User: The target is a DUF6907 domain-containing protein from Streptomyces.

Target sequence: MSGDERPIVARPVPRNADGTLSVPTTDHGLLRLVCPSWCRDGHTAPAPVDKADICHRSEPVWALSVTEEYGEAGHLPVSFLQFPFRANNAVYLVLEDQPDGDLEFGPNGARKVAESLRAHANVIDGMAVELEQIRGAGR

Starting nanobody, numbered sequentially along the chain: QVQLQESGGGLVQAGGSLRLSCVASGRSIKDYYMVWFRQAPGKERKFVAAIRFSNTSYAESVKGRFTISRDNAKNTVHLQMNSLKPEDTAVYYCHSQRPGSRYEYWGKGTQVTVSS

Predicted starting complex, target first:
């Protein structure tokens, strides 16, 4: 049996006794990783990545609309993102890509989406305040 | 959105060669990890080769026989497979993910069958 056949299905990353994770990398072997409290990334990539590309991510927050065309639909997920092993290791707010394809709205649907995005602006403002707290804590 | 389409699979005798292609559409893959995986019947999908920029990595079972490459102008990744063995028989999948993104993209796969 070859020792180089690795499963491609993500498997749980074993936690060390101290609660840290051991994450395989392409360039630094098995790296011990400490997650900040806001990180919700499982660090279970299907293949090892460069150390510099390891990231922490928060749970995304979606703008939700209810329209005739799609019922409940989510738009513009936002989250926090950090690449802790890069020279720029600051935490950023990210406006994430939409995972589904294009959505098409008539006038009423478009207005409902606009309402949801106005509310979402308040969510983003709140997250900007939270980001200041995160950065101030040295994270 | 990134959509991935593999091609180049087929039936080949042991010792032969095949070249797989994965064409990406929707976005430039310049900054993405591009990965080939393979899945034999009844087995888990397994890593084969990866490329990011000019950096490549390979599963031990394919080192020296397989070469991954990318053509950013054509938004395409290739897998050159030489000295094929029956144990290389699998469906080969193209996979793509940008660092920092929670979204990963998979092609539908292309069958490679290596007869003894």
């Amino acid at each position: 049996m070859s020792g180089d056949e690795r499963p491609i299905v993500a498997r749980p990353v074993p936690r060390n006794a101290d609660g840290t994770l051991s994450v395989p990398t392409t360039d630094h072997g098995l790296l011990r990783l400490v997650c900040p409290s806001w990180c919700r990334d499982g660090h279970t990539a299907p293949a090892p990545v460069d150390k510099a590309d390891i990231c922490h991510r928060s749970e995304p927050v979606w703008a939700l609309s209810v329209t005739e065309e799609y019922g409940e639909a989510g738009h513009l997920p936002v989250s926090f993102l950090q690449f802790p092993f890069r020279a720029n290791n600051a935490v950023y707010l990210v406006l994430e890509d939409q995972p589904d394809g294009d959505l098409e709205f008539g006038p009423n649907g478009a207005r409902k989406v606009a309402e949801s995005l106005r509310a979402h602006a308040n969510v983003i403002d709140g997250m900007a305040v939270e980001l200041e707290q995160i950065r101030g804590a040295g994270r | 959105q990134v959509q991935l389409q593999e091609s180049g699979g087929g039936l080949v005798q042991a010792g032969g060669s095949l070249r797989l292609s994965c064409v990406a559409s929707g976005r430039s893959i310049k900054d993405y990890y591009m990965v080939w995986f393979r899945q034999a019947p009844g087995k888990e999908r397994k890593f084969v080769a990866a490329i990011r920029f000019s950096n490549t990595s390979y599963a031990e079972s394919v080192k020296g026989r397989f070469t991954i490459s990318r053509d950013n102008a054509k938004n395409t990744v290739h897998l050159q497979m030489n000295s094929l063995k029956p144990e290389d028989t699998a469906v080969y999948y193209c996979h793509s993910q940008r660092p920092g993104s929670r979204y990963e993209y998979w092609g539908k796969g292309t069958q490679v069958t290596v007869s003894s």

Advisor: All structures and outcomes here are computed rather than measured, with each effect judged by comparing predicted interfaces.

User: What does Y33->V/R52->K/G100->R do to the nanobody?

Advisor: It is predicted to be strongly deleterious, so the start remains the working design. Originally, binder Y33 and R52 both engage target D53, by a hydrogen bond and a salt bridge, while G100 grazes target C55, R57, L81 and F83. The variant cannot be placed reliably. An arginine at 100 may crowd that spot and repel target R57, but the mutations' effects cannot be separated.

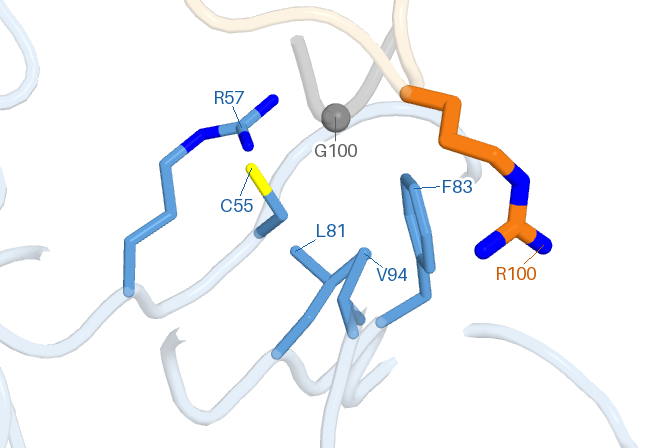
Binder G100->R near target C55, R57, L81 and F83, with the old side chain gray, the new one orange and target residues blue. Throughout, dashed lines are the polar contacts of just the one model drawn; the discussion ignores those that don't recur across predictions.

User: How about R52->E/S101->D?

Advisor: This variant is a much poorer predicted binder, with no dependable pose. Glutamate would put a negative charge where binder R52 pairs with target D53, so repulsion is plausible. Binder S101 bonds to target R57 through a backbone contact, which leaves the aspartate's effect unclear.

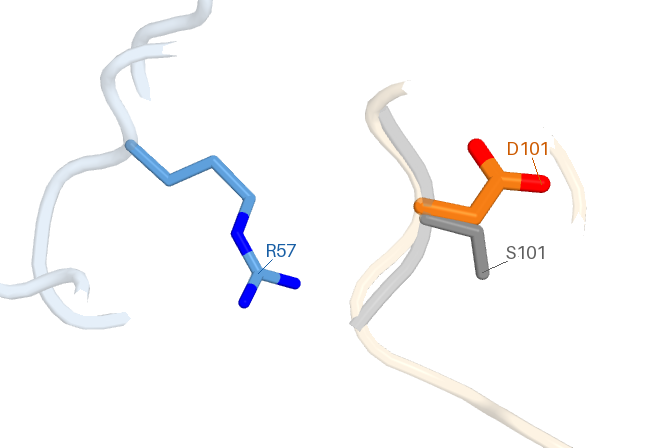
Binder S101->D beside target R57, with the variant overlaid on the earlier pose.

User: And H95->I/Q97->W/Y103->K?

Advisor: The combination is predicted to be beneficial and becomes the working design. Binder Q97 has no consistent partner, whereas W97 lies against target A45, P46 and V49, a nonpolar patch suited to a broad ring. I95, like the histidine, only brushes target P46. K103 gives up the tyrosine's hydrogen bond to target E96 and its packing against target P99. The pose shifts, bringing binder F37 onto target P7 and V9, and binder F47 onto V9. The tryptophan is a plausible contributor, though it is not tested alone.

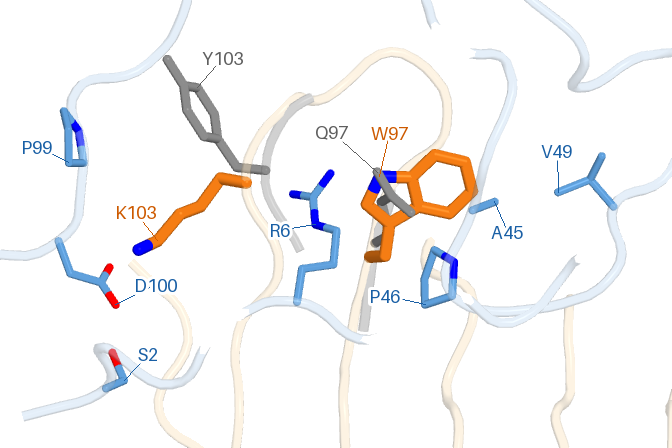
Binder Q97->W/Y103->K with target S2, A45, P46, V49 and P99.

User: What happens with Y33->L/V35->F/E104->Q?

Advisor: It is predicted to be very harmful. Binder L33 keeps contact with target V49 but loses the hydrogen bonds to D50 and D53, and F35 reaches the same target residues as valine. Q104 trades a salt bridge with target R6 for a hydrogen bond to the backbone of target I8. The nanobody also moves, losing its framework contacts with target P7 and V9. Several of these losses could contribute.

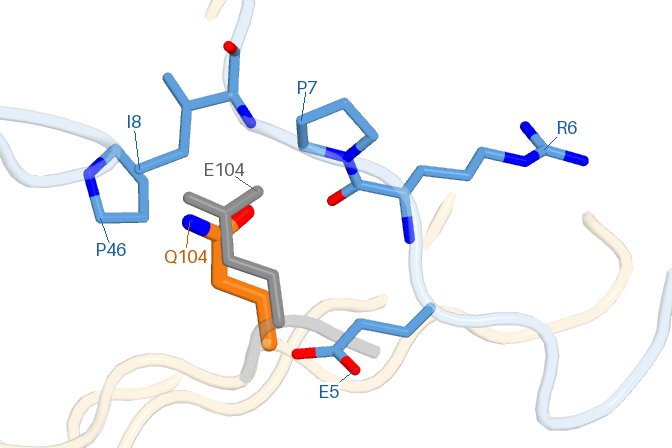
Binder E104->Q among target R6, P7, I8 and P46.

User: What is predicted for S57->N/G100->F?

Advisor: The pair is predicted to be strongly deleterious. Binder S57 rests against target P48, which asparagine only skims. F100 preserves the backbone hydrogen bond to target R57 and adds packing against L81 and F83, but the pose shifts, and binder F37 leaves target P7 while F47 leaves V9 and P48. A local hydrophobic gain may come at the expense of the fit elsewhere.

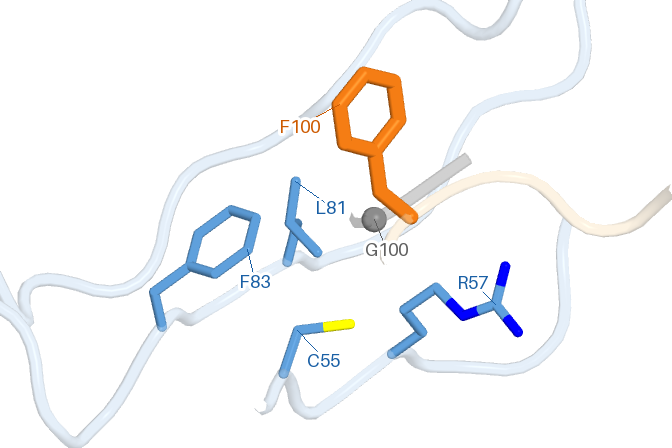
Binder G100->F with target C55, R57, L81 and F83.

User: How does I95->M/R102->Y fare?

Advisor: It is a poorer predicted binder than the working design. M95 meets target P46 more fully than isoleucine does. However, binder R102 forms a salt bridge with target E96 and a hydrogen bond to the S58 backbone, and tyrosine keeps neither, although it lies against target R57, P77 and E96. A new bond from binder S101 to target E96 apparently does not compensate, and framework contacts with target P7 and V9 also disappear.

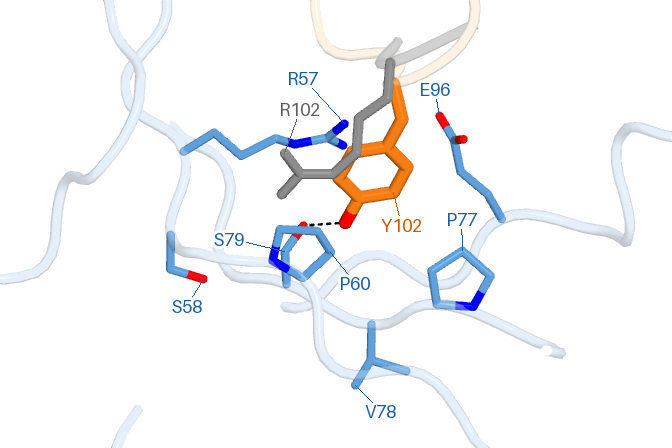
Binder R102->Y near target R57, S58, P60, P77 and E96.

User: What about R27->Y/P99->Y/R102->Y?

Advisor: These mutations are predicted to be very harmful, and no reliable pose emerges. They remove the salt bridges from binder R27 to target D97 and from R102 to target E96, along with the proline that sits against target D53 and F83. Aromatic rings probably substitute poorly for positive charges facing these acidic residues.

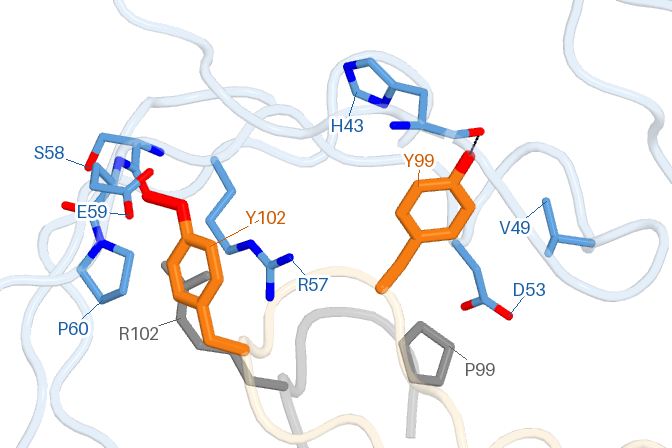
Binder P99->Y/R102->Y with target V49, D53, R57, S58 and P60.

User: And S57->H/P99->M?

Advisor: The result is a far poorer predicted binder whose placement is uncertain. In the working design, binder S57 contacts target P48, and binder P99 contacts target D53 and F83. Proline restricts the backbone, so methionine might loosen the CDR3 loop, while histidine might fit badly beside target P48.

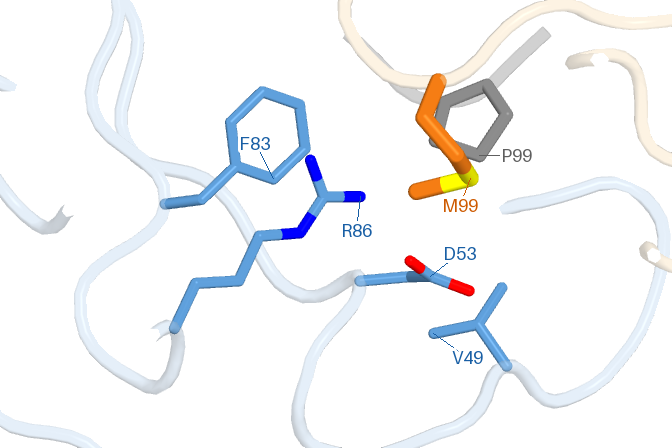
Binder P99->M near target V49, D53, F83 and R86.

User: What does R27->I/A50->P do?

Advisor: It is predicted to be deleterious. Binder I27 loses the salt bridge to target D97 and finds no steady replacement. P50 sits more closely against target A47 than alanine does, and neighboring CDR2 residues gain contacts with target D50 and T26. Those gains seem not to offset the lost charge pair and the loss of framework packing against target P7 and V9.

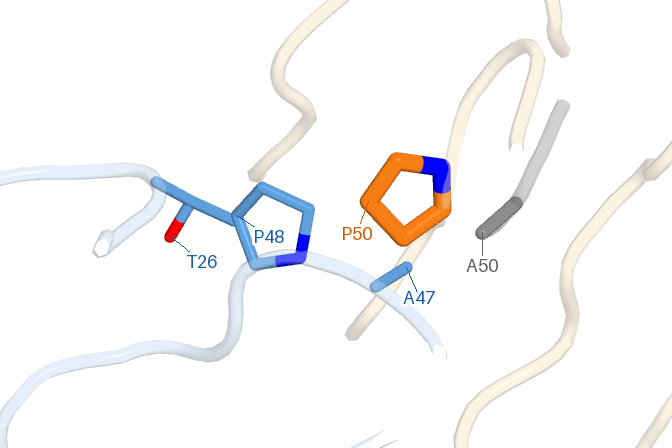
Binder A50->P beside target T26, A47 and P48.

User: How does P99->L/G100->V/R102->Y compare?

Advisor: It is a much poorer predicted binder and cannot be positioned with confidence. The original CDR3 residues contact target D53, F83, R57 and E96. Replacing both proline and glycine may reshape the turn that presents them, and tyrosine cannot supply the arginine's charge.

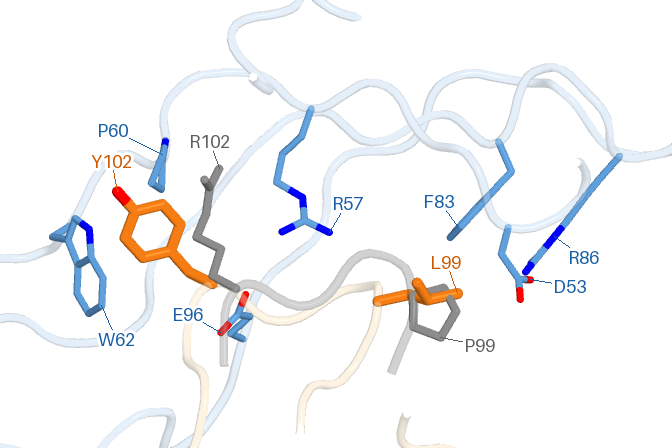
Binder P99->L/R102->Y with target D53, R57, P60, F83 and E96.

User: What about Y33->L/W97->Q?

Advisor: This pair is predicted to be harmful. Restoring binder Q97 reduces the packing across target A45, P46 and V49 to a glancing touch on P46. L33 also contacts target P46, in place of the tyrosine's partners V49, D50 and D53. That is consistent with a useful role for W97, although the simultaneous change at 33 prevents a clean test.

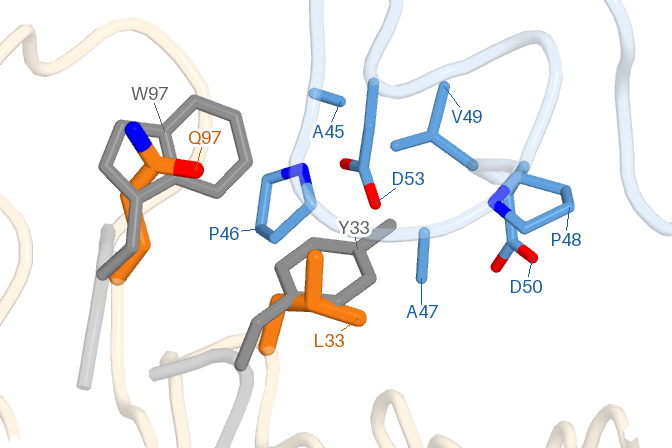
Binder Y33->L/W97->Q along target A45, P46, V49, D50 and D53.

User: And S101->T/E104->K?

Advisor: The variant is a poorer predicted binder. T101 loses the backbone hydrogen bond to target R57. K104 still contacts target P46, but the salt bridge with target R6 is gone, and the two positive charges may repel. The pose shifts as well, taking binder F37 and F47 off the target's P7 and V9 patch.

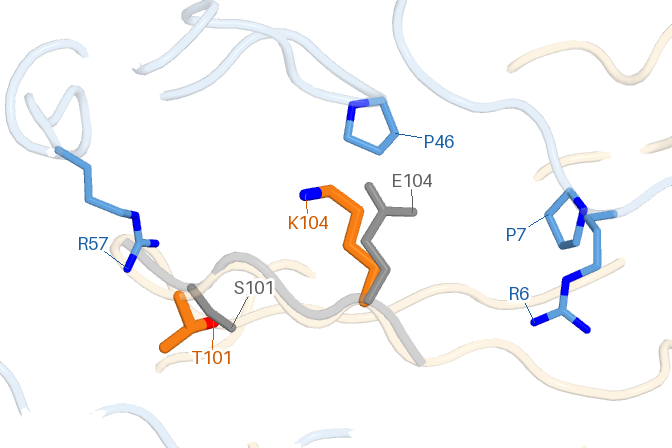
Binder S101->T/E104->K with target R6, P7, P46 and R57.

User: What is the effect of Y33->R/S101->G?

Advisor: It is predicted to be strongly deleterious. Arginine might seem suited to target D50 and D53, which binder Y33 contacts, and glycine could in principle keep the backbone bond from S101 to target R57. Yet the variant has no trustworthy pose, so the contacts do not explain the result.

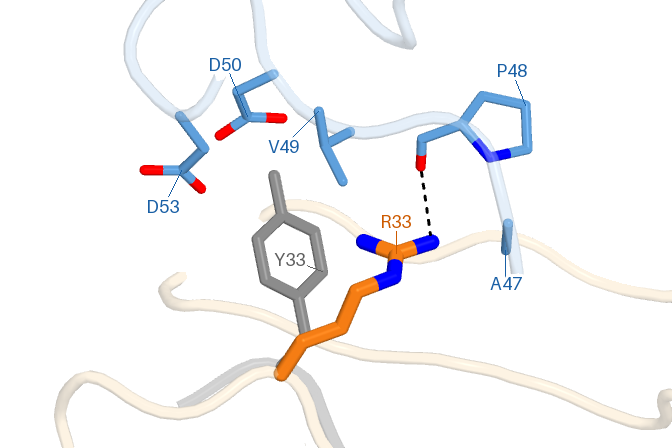
Binder Y33->R near target V49, D50 and D53.

User: How about W97->T/R102->T/Y105->R?

Advisor: Together they are predicted to be very harmful, leaving the binding arrangement unresolved. Threonine is probably too small to cover target A45, P46 and V49 as binder W97 does, and it cannot replace the salt bridge from R102 to target E96. Binder Y105 has no stable target contact to lose.

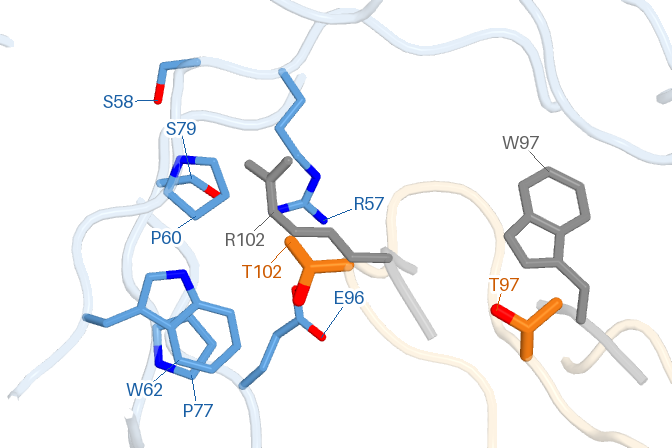
Binder W97->T/R102->T with target R57, S58, P60 and E96.

User: What happens with P99->G/R102->Q/Y105->F?

Advisor: This is a far poorer predicted binder, again without a reliable pose. Glycine removes the ring resting against target D53 and F83 and may make the loop more flexible. Glutamine can form hydrogen bonds but lacks the charge that pairs binder R102 with target E96. The change at 105 removes a hydroxyl with no steady target partner.

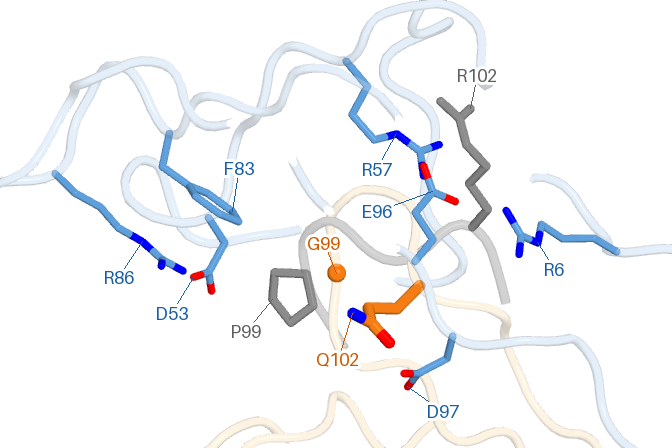
Binder P99->G/R102->Q near target D53, R57, F83 and E96, with the variant overlaid on the earlier pose.

User: And Y32->D/Y33->S?

Advisor: The pair is predicted to be helpful and is carried into the working design. Binder position 32 has no steady target contact before or after. S33 gives up the tyrosine's packing and hydrogen bonds and only grazes target A47. Elsewhere, binder A50 gains target P48 and W97 gains A47, while binder F37, F47 and P99 lose target P46, A47 and F83, respectively. A smaller residue may let its neighbors settle differently, but the contacts do not clearly explain the gain, and neither mutation is isolated.

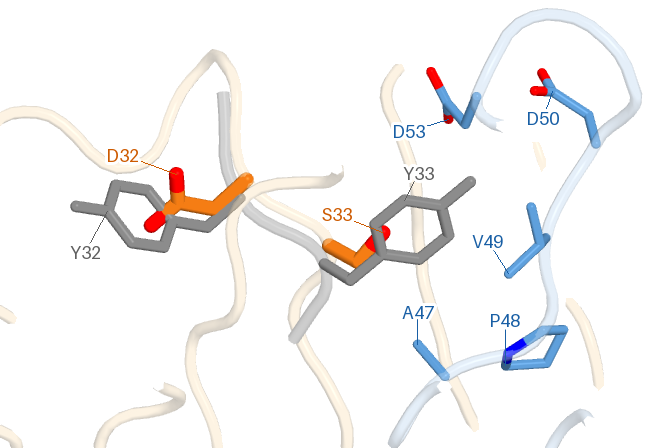
Binder Y32->D/Y33->S beside target A47, P48, V49, D50 and D53.

User: Which design is best overall?

Advisor: The one carrying Y32->D/Y33->S/H95->I/Q97->W/Y103->K. It is a far better predicted binder than the start, with an interface modelled at moderate confidence.

Final sequence: QVQLQESGGGLVQAGGSLRLSCVASGRSIKDDSMVWFRQAPGKERKFVAAIRFSNTSYAESVKGRFTISRDNAKNTVHLQMNSLKPEDTAVYYCISWRPGSRKEYWGKGTQVTVSS

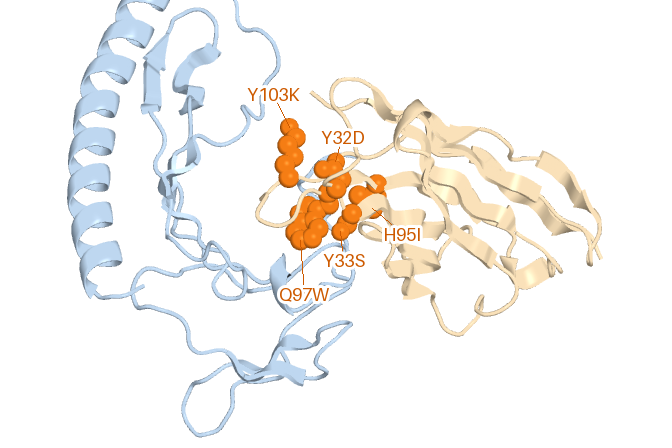
The whole final complex, with the target pale blue, the binder pale orange and side chains that differ from the start as orange spheres.

User: What does this target want from a binder?

Advisor: The predictions favor nonpolar packing supported by matched charges. A large aromatic at binder 97 covers target A45, P46, A47 and V49, while the compact binder residues V35, A50 and S57 meet target A47 or P48. The framework aromatics F37, F47 and W106 cover the target's P7 and V9 patch, where many poorer variants lose contact.

They also favor arginines at binder 52 and 102, facing target D53 and E96, and glutamate at 104, facing target R6. In CDR3, binder P99 rests against target D53 and G100 makes a backbone bond to target R57. Binder Y33's hydrogen bonds are dispensable: serine there is favored alongside D32, though variants containing valine, leucine or arginine fare worse.

The changes to avoid appear to be removing or reversing the paired charges, shrinking W97, and replacing the proline and glycine in CDR3. Because every variant combines mutations, these preferences for individual positions remain inferences.